# Recognition of a Bowmanella DUF3718 protein by a nanobody

The target was a DUF3718 domain-containing protein from Bowmanella.

Target sequence: MLALKKLTCALVLCSPLYVSAKPLYVPTDDSIGTRLCVSAAMDIPIRFHRLQQHSGLTLSYIAKELRCNGESIGDFAYEAGNTYVAKRLNRHNPKATYTEIKDIAKQKDADKEKIIHVSGS

Starting nanobody, numbered sequentially rather than by an antibody scheme: EVQLVESGGGVVQPGGSLRLSCAASGFSLSDNYLYWYRQAAGIERELIASITYDGTTYYVDSVKGRFTISRDNSENTMYLQMNSLRAEDTGLYYCAAFDLYSPKASLYWGQGTLVTVSS

Predicted complex (target, then binder):
């Protein structure tokens, strides 16, 4: 009984609880490009839309031309896990590298508590 | 006019506690990403804690478990509760807010409040 419960209990059977801490995105400057990049990484869609409206830039222009740490903003948002914003941006960027790999890259073991400094251009 | 004003710094013995406050005027803290930074003598200013508009918090390892960031949107004030203070916590503590929605992009800083941990 105890042996079976010990095997069944299998403290080892429980997968390690991977609490994937969302990275903290921190702006390097106060330009509109950097603001859009931080928002695309961390904001819910209505807040990103509000910023995009205030920027005076079209969603199509942002999606095609804005680079966040050297990546297109839609791909940057997707890597940040902001899937709804990312999909909306990538619909306007024919060169997007949007993937259907079901966010596998977001299961990286090493990225807990990562701070990502953001520069948009 | 946008201002952030820190208060609550002082001299405290190791193991002691302080509560810092950051009062905002001219804008609402609820719409912003909020930060606490500290700067020890001879060292670059470092981020130590953050709170997002949805209440998600972040702490660097050196303060995790000892410091607690919070905010009270009705008072337009952010707090940093600092427990189990150590000599290496000595420095100027700054609050910061990143205003994504201003026509002028702004990362706003307070003036800093000094925390000294010494026996």
């Amino acid at each position: 009984m105890l042996a079976l419960k010990k095997l069944t209990c299998a403290l080892v059977l429980c997968s390690p609880l991977y609490v994937s801490a969302k990275p903290l995105y921190v702006p390097t400057d106060d330009s509109i490009g950097t603001r859009l990049c931080v928002s695309a990484a961390m904001d819910i869609p209505i807040r990103f839309h509000r910023l995009q409206q205030h920027s005076g830039l079209t969603l199509s222009y942002i999606a095609k031309e804005l680079r966040c740490n050297g990546e297109s903003i839609g791909d940057f948002a997707y890597e940040a896990g902001n899937t709804y914003v990312a999909k909306r941006l990538n619909r306007h960027n024919p060169k997007a590298t949007y993937t259907e790999i079901k966010d596998i890259a977001k299961q990286k073991d090493a990225d807990k508590e990562k701070i990502i400094h953001v520069s948009g251009s | 006019e946008v201002q952030l004003v820190e208060s609550g710094g002082g001299v405290v013995q190791p193991g002691g506690s302080l509560r810092l406050s950051c009062a905002a005027s001219g804008f609402s803290l609820s719409d912003n990403y909020l930060y606490w930074y500290r700067q020890a003598a001879g060292i670059e200013r470092e981020l130590i804690a953050s709170i997002t508009y949805d209440g998600t918090t972040y702490y660097v390892d050196s303060v995790k478990g000892r410091f607690t960031i919070s905010r009270d949107n009705s008072e337009n004030t952010m707090y940093l509760q600092m427990n189990s203070l150590r000599a290496e916590d000595t420095g100027l503590y700054y609050c910061a807010a990143f205003d994504l929605y201003s026509p002028k992009a702004s990362l706003y800083w307070g003036q800093g409040t000094l925390v000294t941990v010494s026996s």

All structures and effects on binding described here were computed predictions, not measurements.

## The CDR loops and the target's arginines

The predicted effect of Y53E/A105K on binding was detrimental, and the starting design remained the parent. In CDR2, Y53 had lain against target R47 and hydrogen-bonded to the backbone of target I44, while A105 in CDR3 had only grazed target D30. Each replacement offered a charge opposite to that of a nearby target residue, yet the variant could not be placed reliably on the target. The tyrosine's packing may have been worth more than a possible ion pair, although the two replacements were not separated.

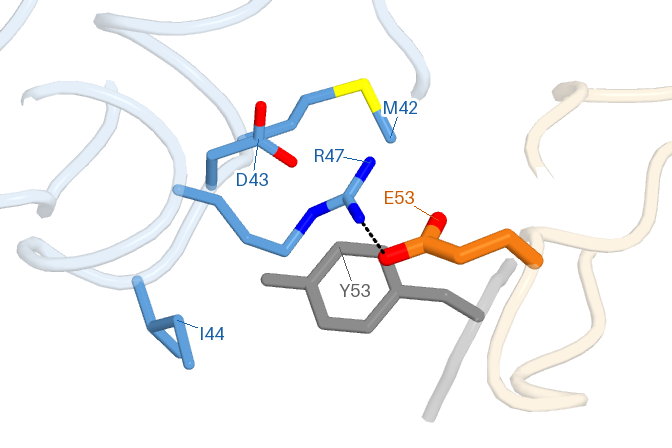
Y53E beside target D43, I44 and R47, with the old side chain in gray, the new one in orange and target residues in blue. Dashes in these pictures mark polar contacts in a single prediction; the text goes by what most predictions agree on, which may be fewer bonds.

The L100A/Y101E variant, built from the same parent, was predicted to be the weaker binder. L100 had rested on target R35 and S39, with a hydrogen bond from its backbone to R35, and Y101 had covered target R50 and L51. No dependable complex emerged for the variant. Alanine and glutamate both offer less nonpolar surface than the residues they replaced, which probably deprived CDR3 of packing against the target's helices.

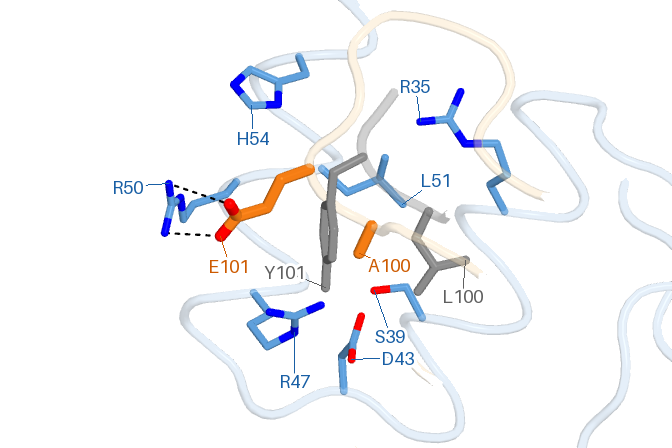
L100A and Y101E with target R35, S39, R50 and L51.

For F98R/L107Y, the computed verdict was an impaired binder. F98 had nestled among target P27, R35 and V38, whereas L107 had scarcely reached target D30. The variant's binding geometry was uncertain. An arginine at 98 would have brought positive charge to a partly nonpolar patch beside target R35, a plausible cost, though the tyrosine at 107 may also have contributed.

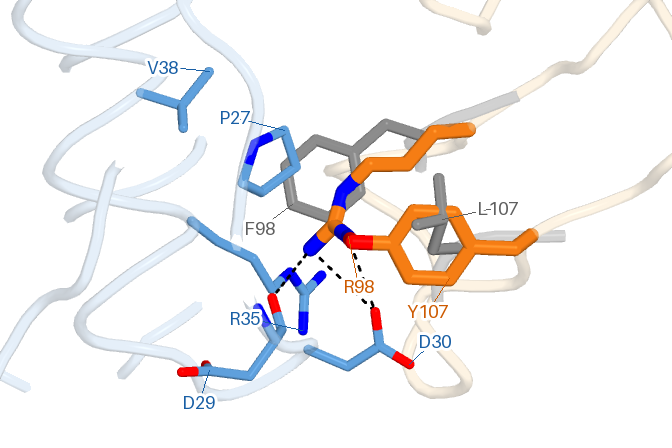
F98R and L107Y with target P27, D30, R35 and V38.

The effect of L107R alone on predicted binding was neutral, so the parent was kept. Where leucine had brushed target D30, arginine lay against target P27 and hydrogen-bonded to its backbone. The added contacts brought no clear advantage, perhaps because ordering and partly desolvating a long, charged side chain cost about as much as they returned.

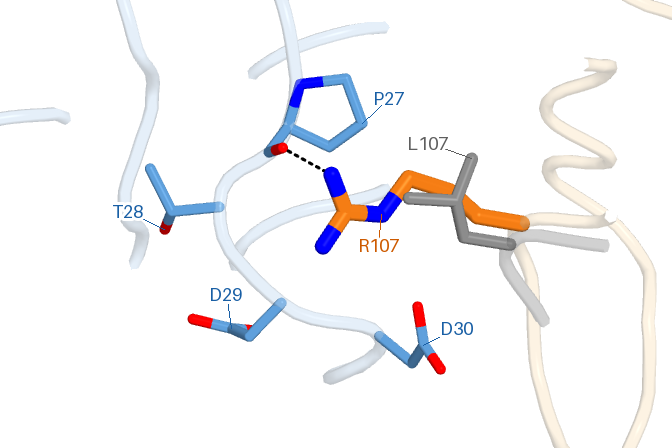
L107R beside the target segment from P27 to D30.

## Packing against the target's strands and helices

Made from the unchanged parent, Y58W/D99P was modelled as the weaker binder. Y58 in CDR2 had contacted target L24, E113 and I115 and formed a hydrogen bond to the E113 backbone. D99 had made only marginal contact with target R35. The variant found no convincing position on the target, and either replacement could have been responsible: tryptophan is bulkier than tyrosine and lacks its hydroxyl, while proline would constrain the CDR3 backbone between two contacting residues.

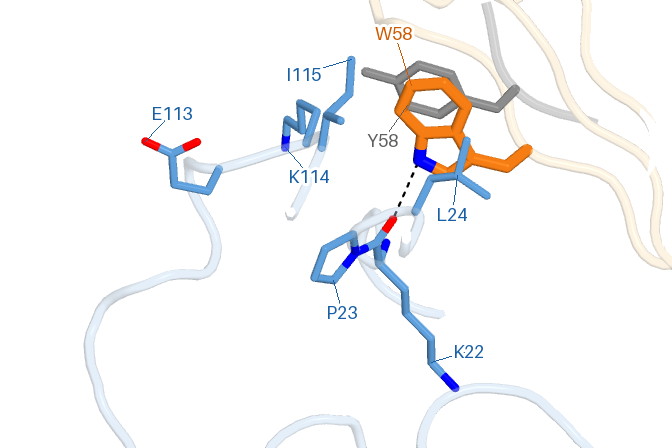
Y58W with target L24, E113 and I115.

L100I was judged an equivalent binder in the predictions and was not carried forward. Leucine's packing on target R35 and S39 and its backbone hydrogen bond to R35 gave way to glancing contacts with target R35, S39, D43 and L51. These looser contacts did not explain the unchanged outcome, although keeping a hydrophobic side chain of the same size may have been enough.

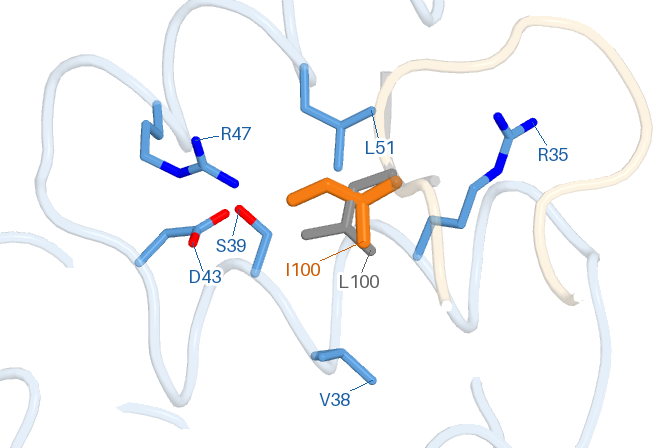
L100I among target R35, S39, D43 and L51.

S50D had a detrimental effect on computed binding. The small serine in CDR2 had sat against target L24, and with aspartate there the complex could not be modelled with confidence. A carboxylate is costly to remove from water and gains no polar partner from a leucine side chain, which suggested that this spot was poorly suited to a negative charge.

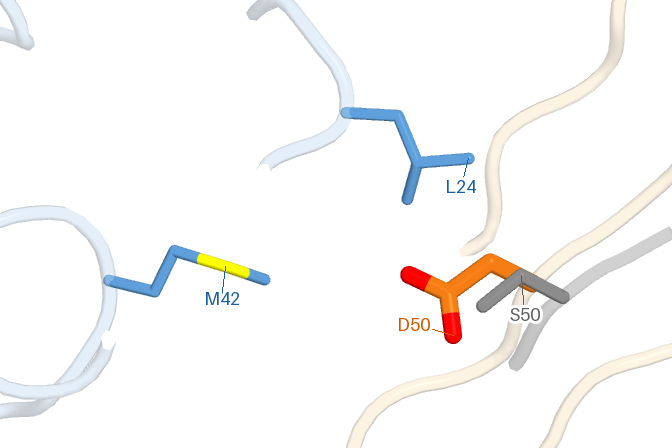
S50D with target L24 and M42.

The D31N/Y58E variant was expected to bind more weakly than its parent. In CDR1, D31 had held target R47 through a salt bridge and a backbone hydrogen bond, while Y58 had spanned target L24, E113 and I115. The new contacts could not be assigned. Asparagine removed the charge needed for the salt bridge, and glutamate substituted an acid for a ring near the acidic target E113, so both were possible liabilities.

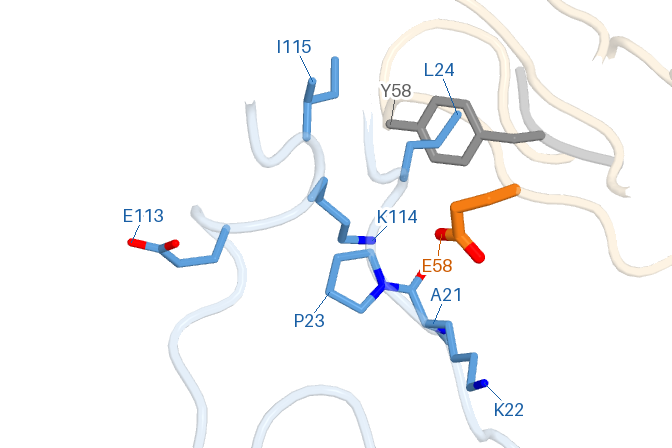
Y58E with target K22, L24, E113 and I115.

The prediction for Y33F/L100V was impaired binding. Y33 in CDR1 had leaned on target M42 and hydrogen-bonded to target D43, and L100 had engaged target R35 and S39. Although both replacements were conservative, they yielded no trustworthy arrangement of the two proteins. Phenylalanine lacks the hydrogen-bonding hydroxyl and valine has a shorter reach than leucine; either loss, or both, may have mattered.

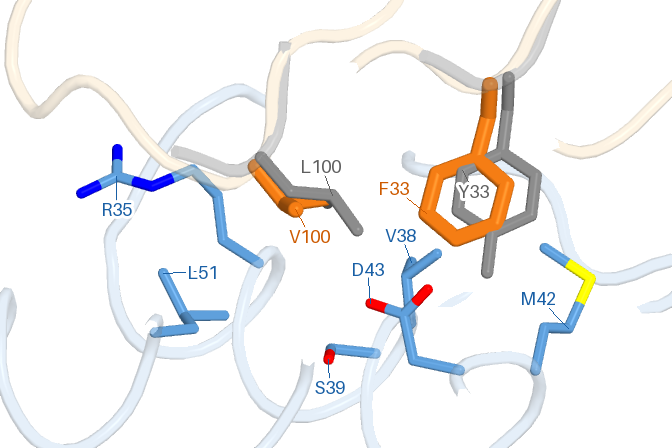
Y33F and L100V with target R35, S39, M42 and D43.

## CDR3 at the acidic loop and the two flanks of CDR2

The predicted effect of F98Y/A105S on binding was favorable, and this variant became the parent. Y98 kept the phenylalanine's contacts with target P27 and V38, though not the one with R35 in this model. S105 formed a hydrogen bond to target D30, which alanine had hardly touched, and the binder's neighboring S106 gained one to the same residue. Small hydroxyl groups are natural partners for an aspartate, but the benefit could not be assigned to either replacement alone.

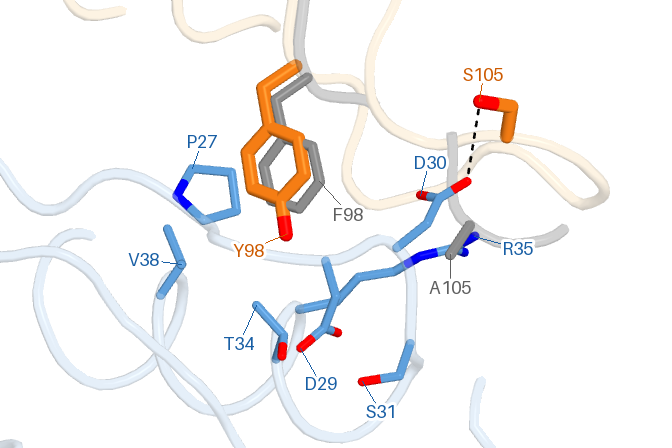
F98Y and A105S with target P27, D29, D30, R35 and V38.

Y53Q/Y58R was built on that parent and, as the stronger predicted binder, succeeded it. Q53 gave up the tyrosine's bond to the target I44 backbone but hydrogen-bonded to target D43 and R47 while still lying against R47. An amide can both donate and accept hydrogen bonds, which may have suited this acid and base pair. R58 retained the contact that Y58 had made with target L24 and added one with target K22, despite their like charges.

The adjustments spread beyond the two replacements, whose contributions were not isolated. Binder Y33 gained packing on target V38 and D43, and binder Y35 bonded to the backbone of target Y25. Meanwhile, D31 lost its backbone bond to target R47, S50 left target L24, and Y98 left target V38.

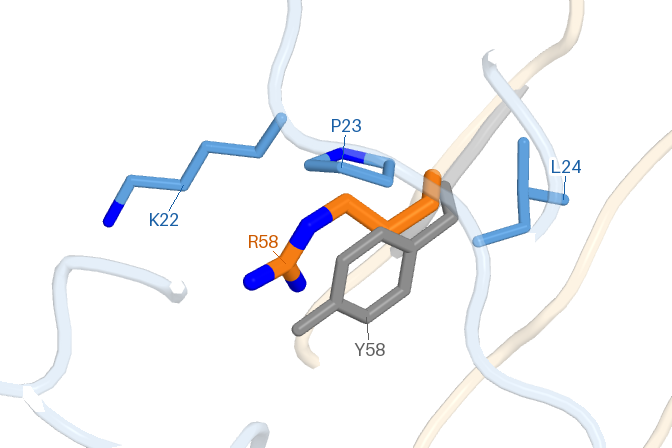
Y58R with target K22, P23 and L24, the previous binder superimposed on the new pose.

## The contacts around target D43 and P27

For Q53Y/Y98F, the computed verdict was a severely impaired binder. In the parent, Q53 had linked target D43 and R47, and Y98 by now lay on target P27 and R35 with a hydrogen bond to the backbone of target D29. Restoring the two starting residues removed the amide at 53 and the hydroxyl at 98, and left no reliable model of the complex. Residues accommodated in the starting design apparently fitted less well, at least as a pair, once the surrounding interface had changed.

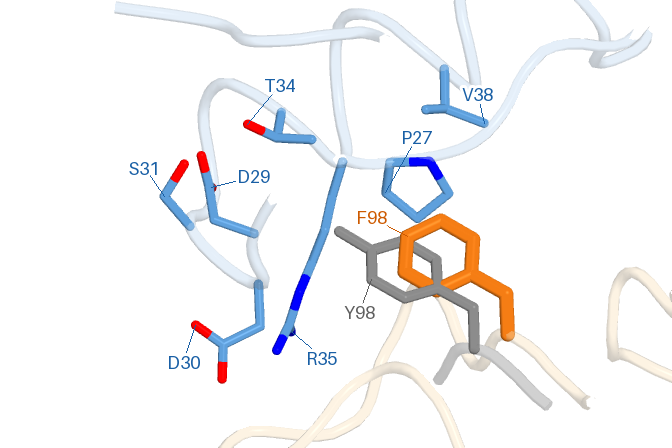
Y98F with target P27, D29 and R35.

The effect of Q53Y/P103D on predicted binding was strongly detrimental. Y53 kept a hydrogen bond to target D43 and packing on R47, but bonded to the target I44 backbone instead of to R47. P103 had skimmed target D30 and R35, whereas D103 only brushed target H54.

The binder also shifted on the target. It gained hydrogen bonds from the D31 backbone to target R47 and from R58 to the target K22 backbone, plus Y98 packing on target V38. It lost the contacts of Y33 with target V38, Y35 with target Y25, and T52 with target M42. The gains evidently did not compensate. Both variants that restored Y53 fared badly, consistent with a preference for glutamine, but each carried a second replacement.

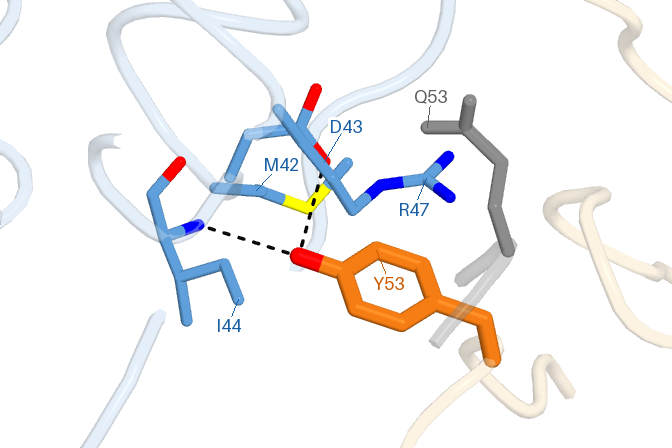
Q53Y with target M42, D43, I44 and R47.

Y33D, made from the same parent, was modelled as a far weaker binder. The tyrosine had stretched across target V38, M42 and D43 and hydrogen-bonded to D43. No credible binding mode was found for the variant. Aspartate probably could not cover the nonpolar valine and methionine, and would have presented a negative charge toward target D43 where a hydrogen-bond donor had been.

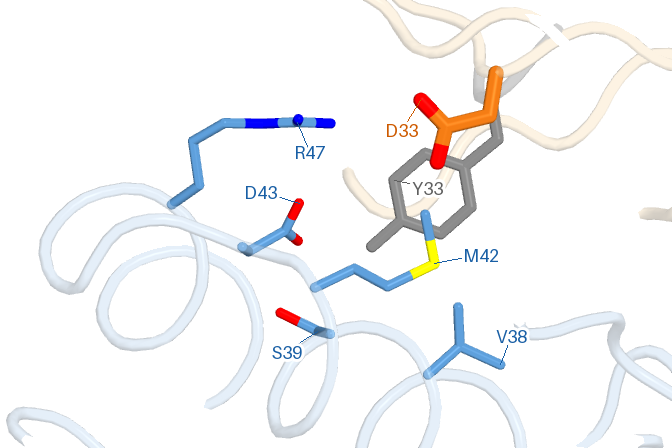
Y33D with target V38, M42 and D43.

Y98L was predicted to be a greatly impaired binder. Leucine still touched target P27 but lost the tyrosine's packing on target R35 and its bond to the target D29 backbone. Elsewhere, L100 gained contact with target L51, and S105 bonded to target R35 and the D30 backbone, without making up the difference. This single replacement suggested that hydrophobicity alone was insufficient at 98, and that the ring, its hydroxyl or both were important.

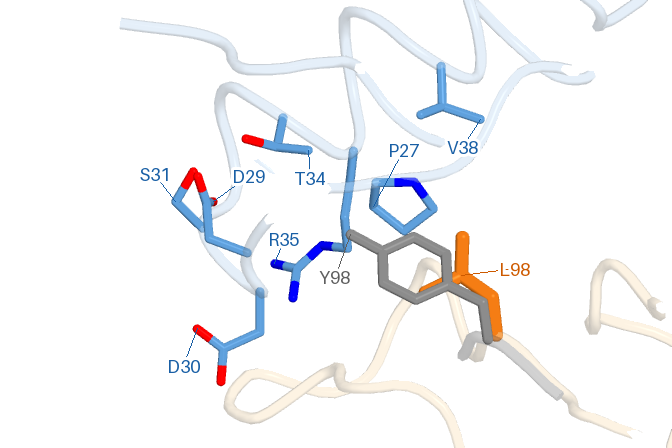
Y98L with target P27, D29, D30 and R35.

## CDR2 beside target K22

T56D had a favorable effect on predicted binding and was carried forward in the new parent. Threonine had made no consistent contact with the target, whereas aspartate formed a salt bridge with target K22, and binder R58 gained packing on target M42. The replacement thus recruited an idle position. Its negative charge may also have eased the repulsion between binder R58 and target K22.

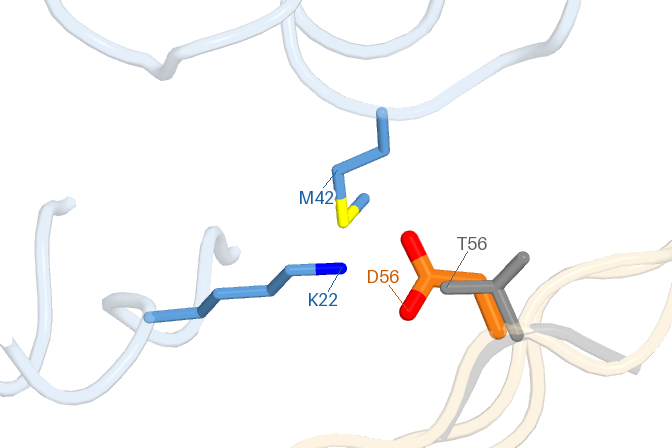
T56D with target K22 and M42.

The R58Y/Y98F variant was built from this parent and was expected to be much the weaker binder. R58 had extended over target K22, L24 and M42 and hydrogen-bonded to the backbone of target P23. Y98 had contacted target P27 and R35 and bonded to the D29 backbone. With both starting residues restored, the binder's placement became uncertain. Loss of these bonds to the target backbone may have outweighed any relief of repulsion at K22, though neither replacement could be blamed alone.

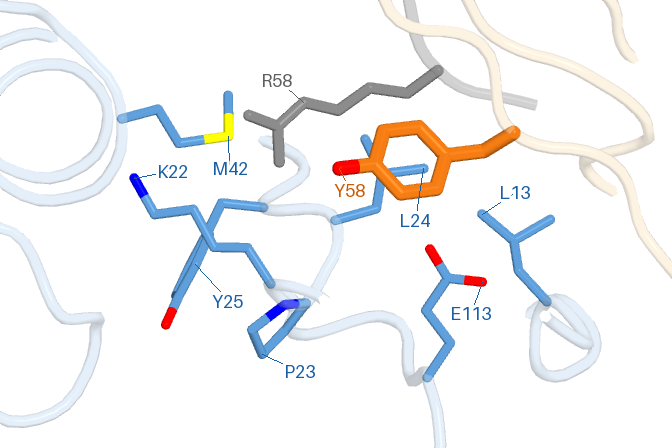
R58Y with target K22, P23, L24 and M42.

## The interface as a whole

The best design overall was Y53Q/T56D/Y58R/F98Y/A105S. Its interface was modelled with confidence, and it was predicted to bind far better than the starting nanobody.

Final sequence: EVQLVESGGGVVQPGGSLRLSCAASGFSLSDNYLYWYRQAAGIERELIASITQDGDTRYVDSVKGRFTISRDNSENTMYLQMNSLRAEDTGLYYCAAYDLYSPKSSLYWGQGTLVTVSS

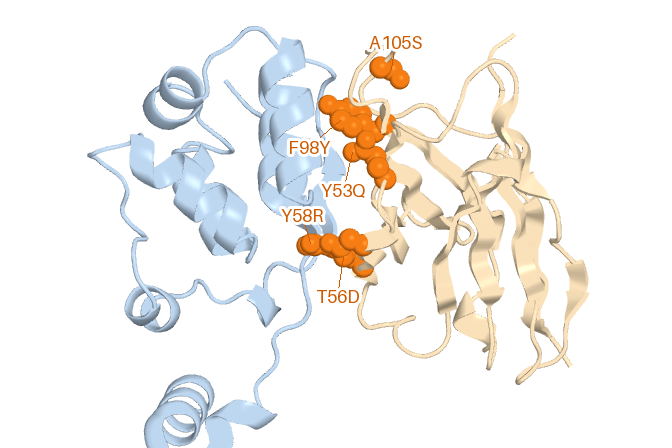
The whole final complex, with the target in pale blue, the binder in pale orange and the side chains that differ from the start as orange spheres.

The predictions favored tyrosines that combined packing with a hydrogen bond at binder positions 33 and 98: Y33 against target V38, M42 and D43, and Y98 against target P27, R35 and the D29 backbone. In CDR2 they favored an acid at 56 for target K22 and, as a pair, glutamine at 53 beside target D43 and R47 with arginine at 58 along target K22 to L24. Serine at 105 was favored together with Y98. Leucine and isoleucine served about equally at 100, next to a Y101 that finally rested on target L51 and H54.

Other binder residues supported the final model but were never varied. D54 and D61 formed salt bridges with target R47 and K114, respectively, Y35 bonded to the target Y25 backbone, and framework residues L47 and V60 covered target I115.

The predictions argued against aspartate at 33 or 50, where the binder faced nonpolar target side chains, and against leucine at 98. Paired replacements also cautioned against trimming the side chains at 100 and 101 or undoing the polar groups at 53, 58 and 98. Overall, they favored hydrogen bonds and charges that were added while the main packing contacts were preserved.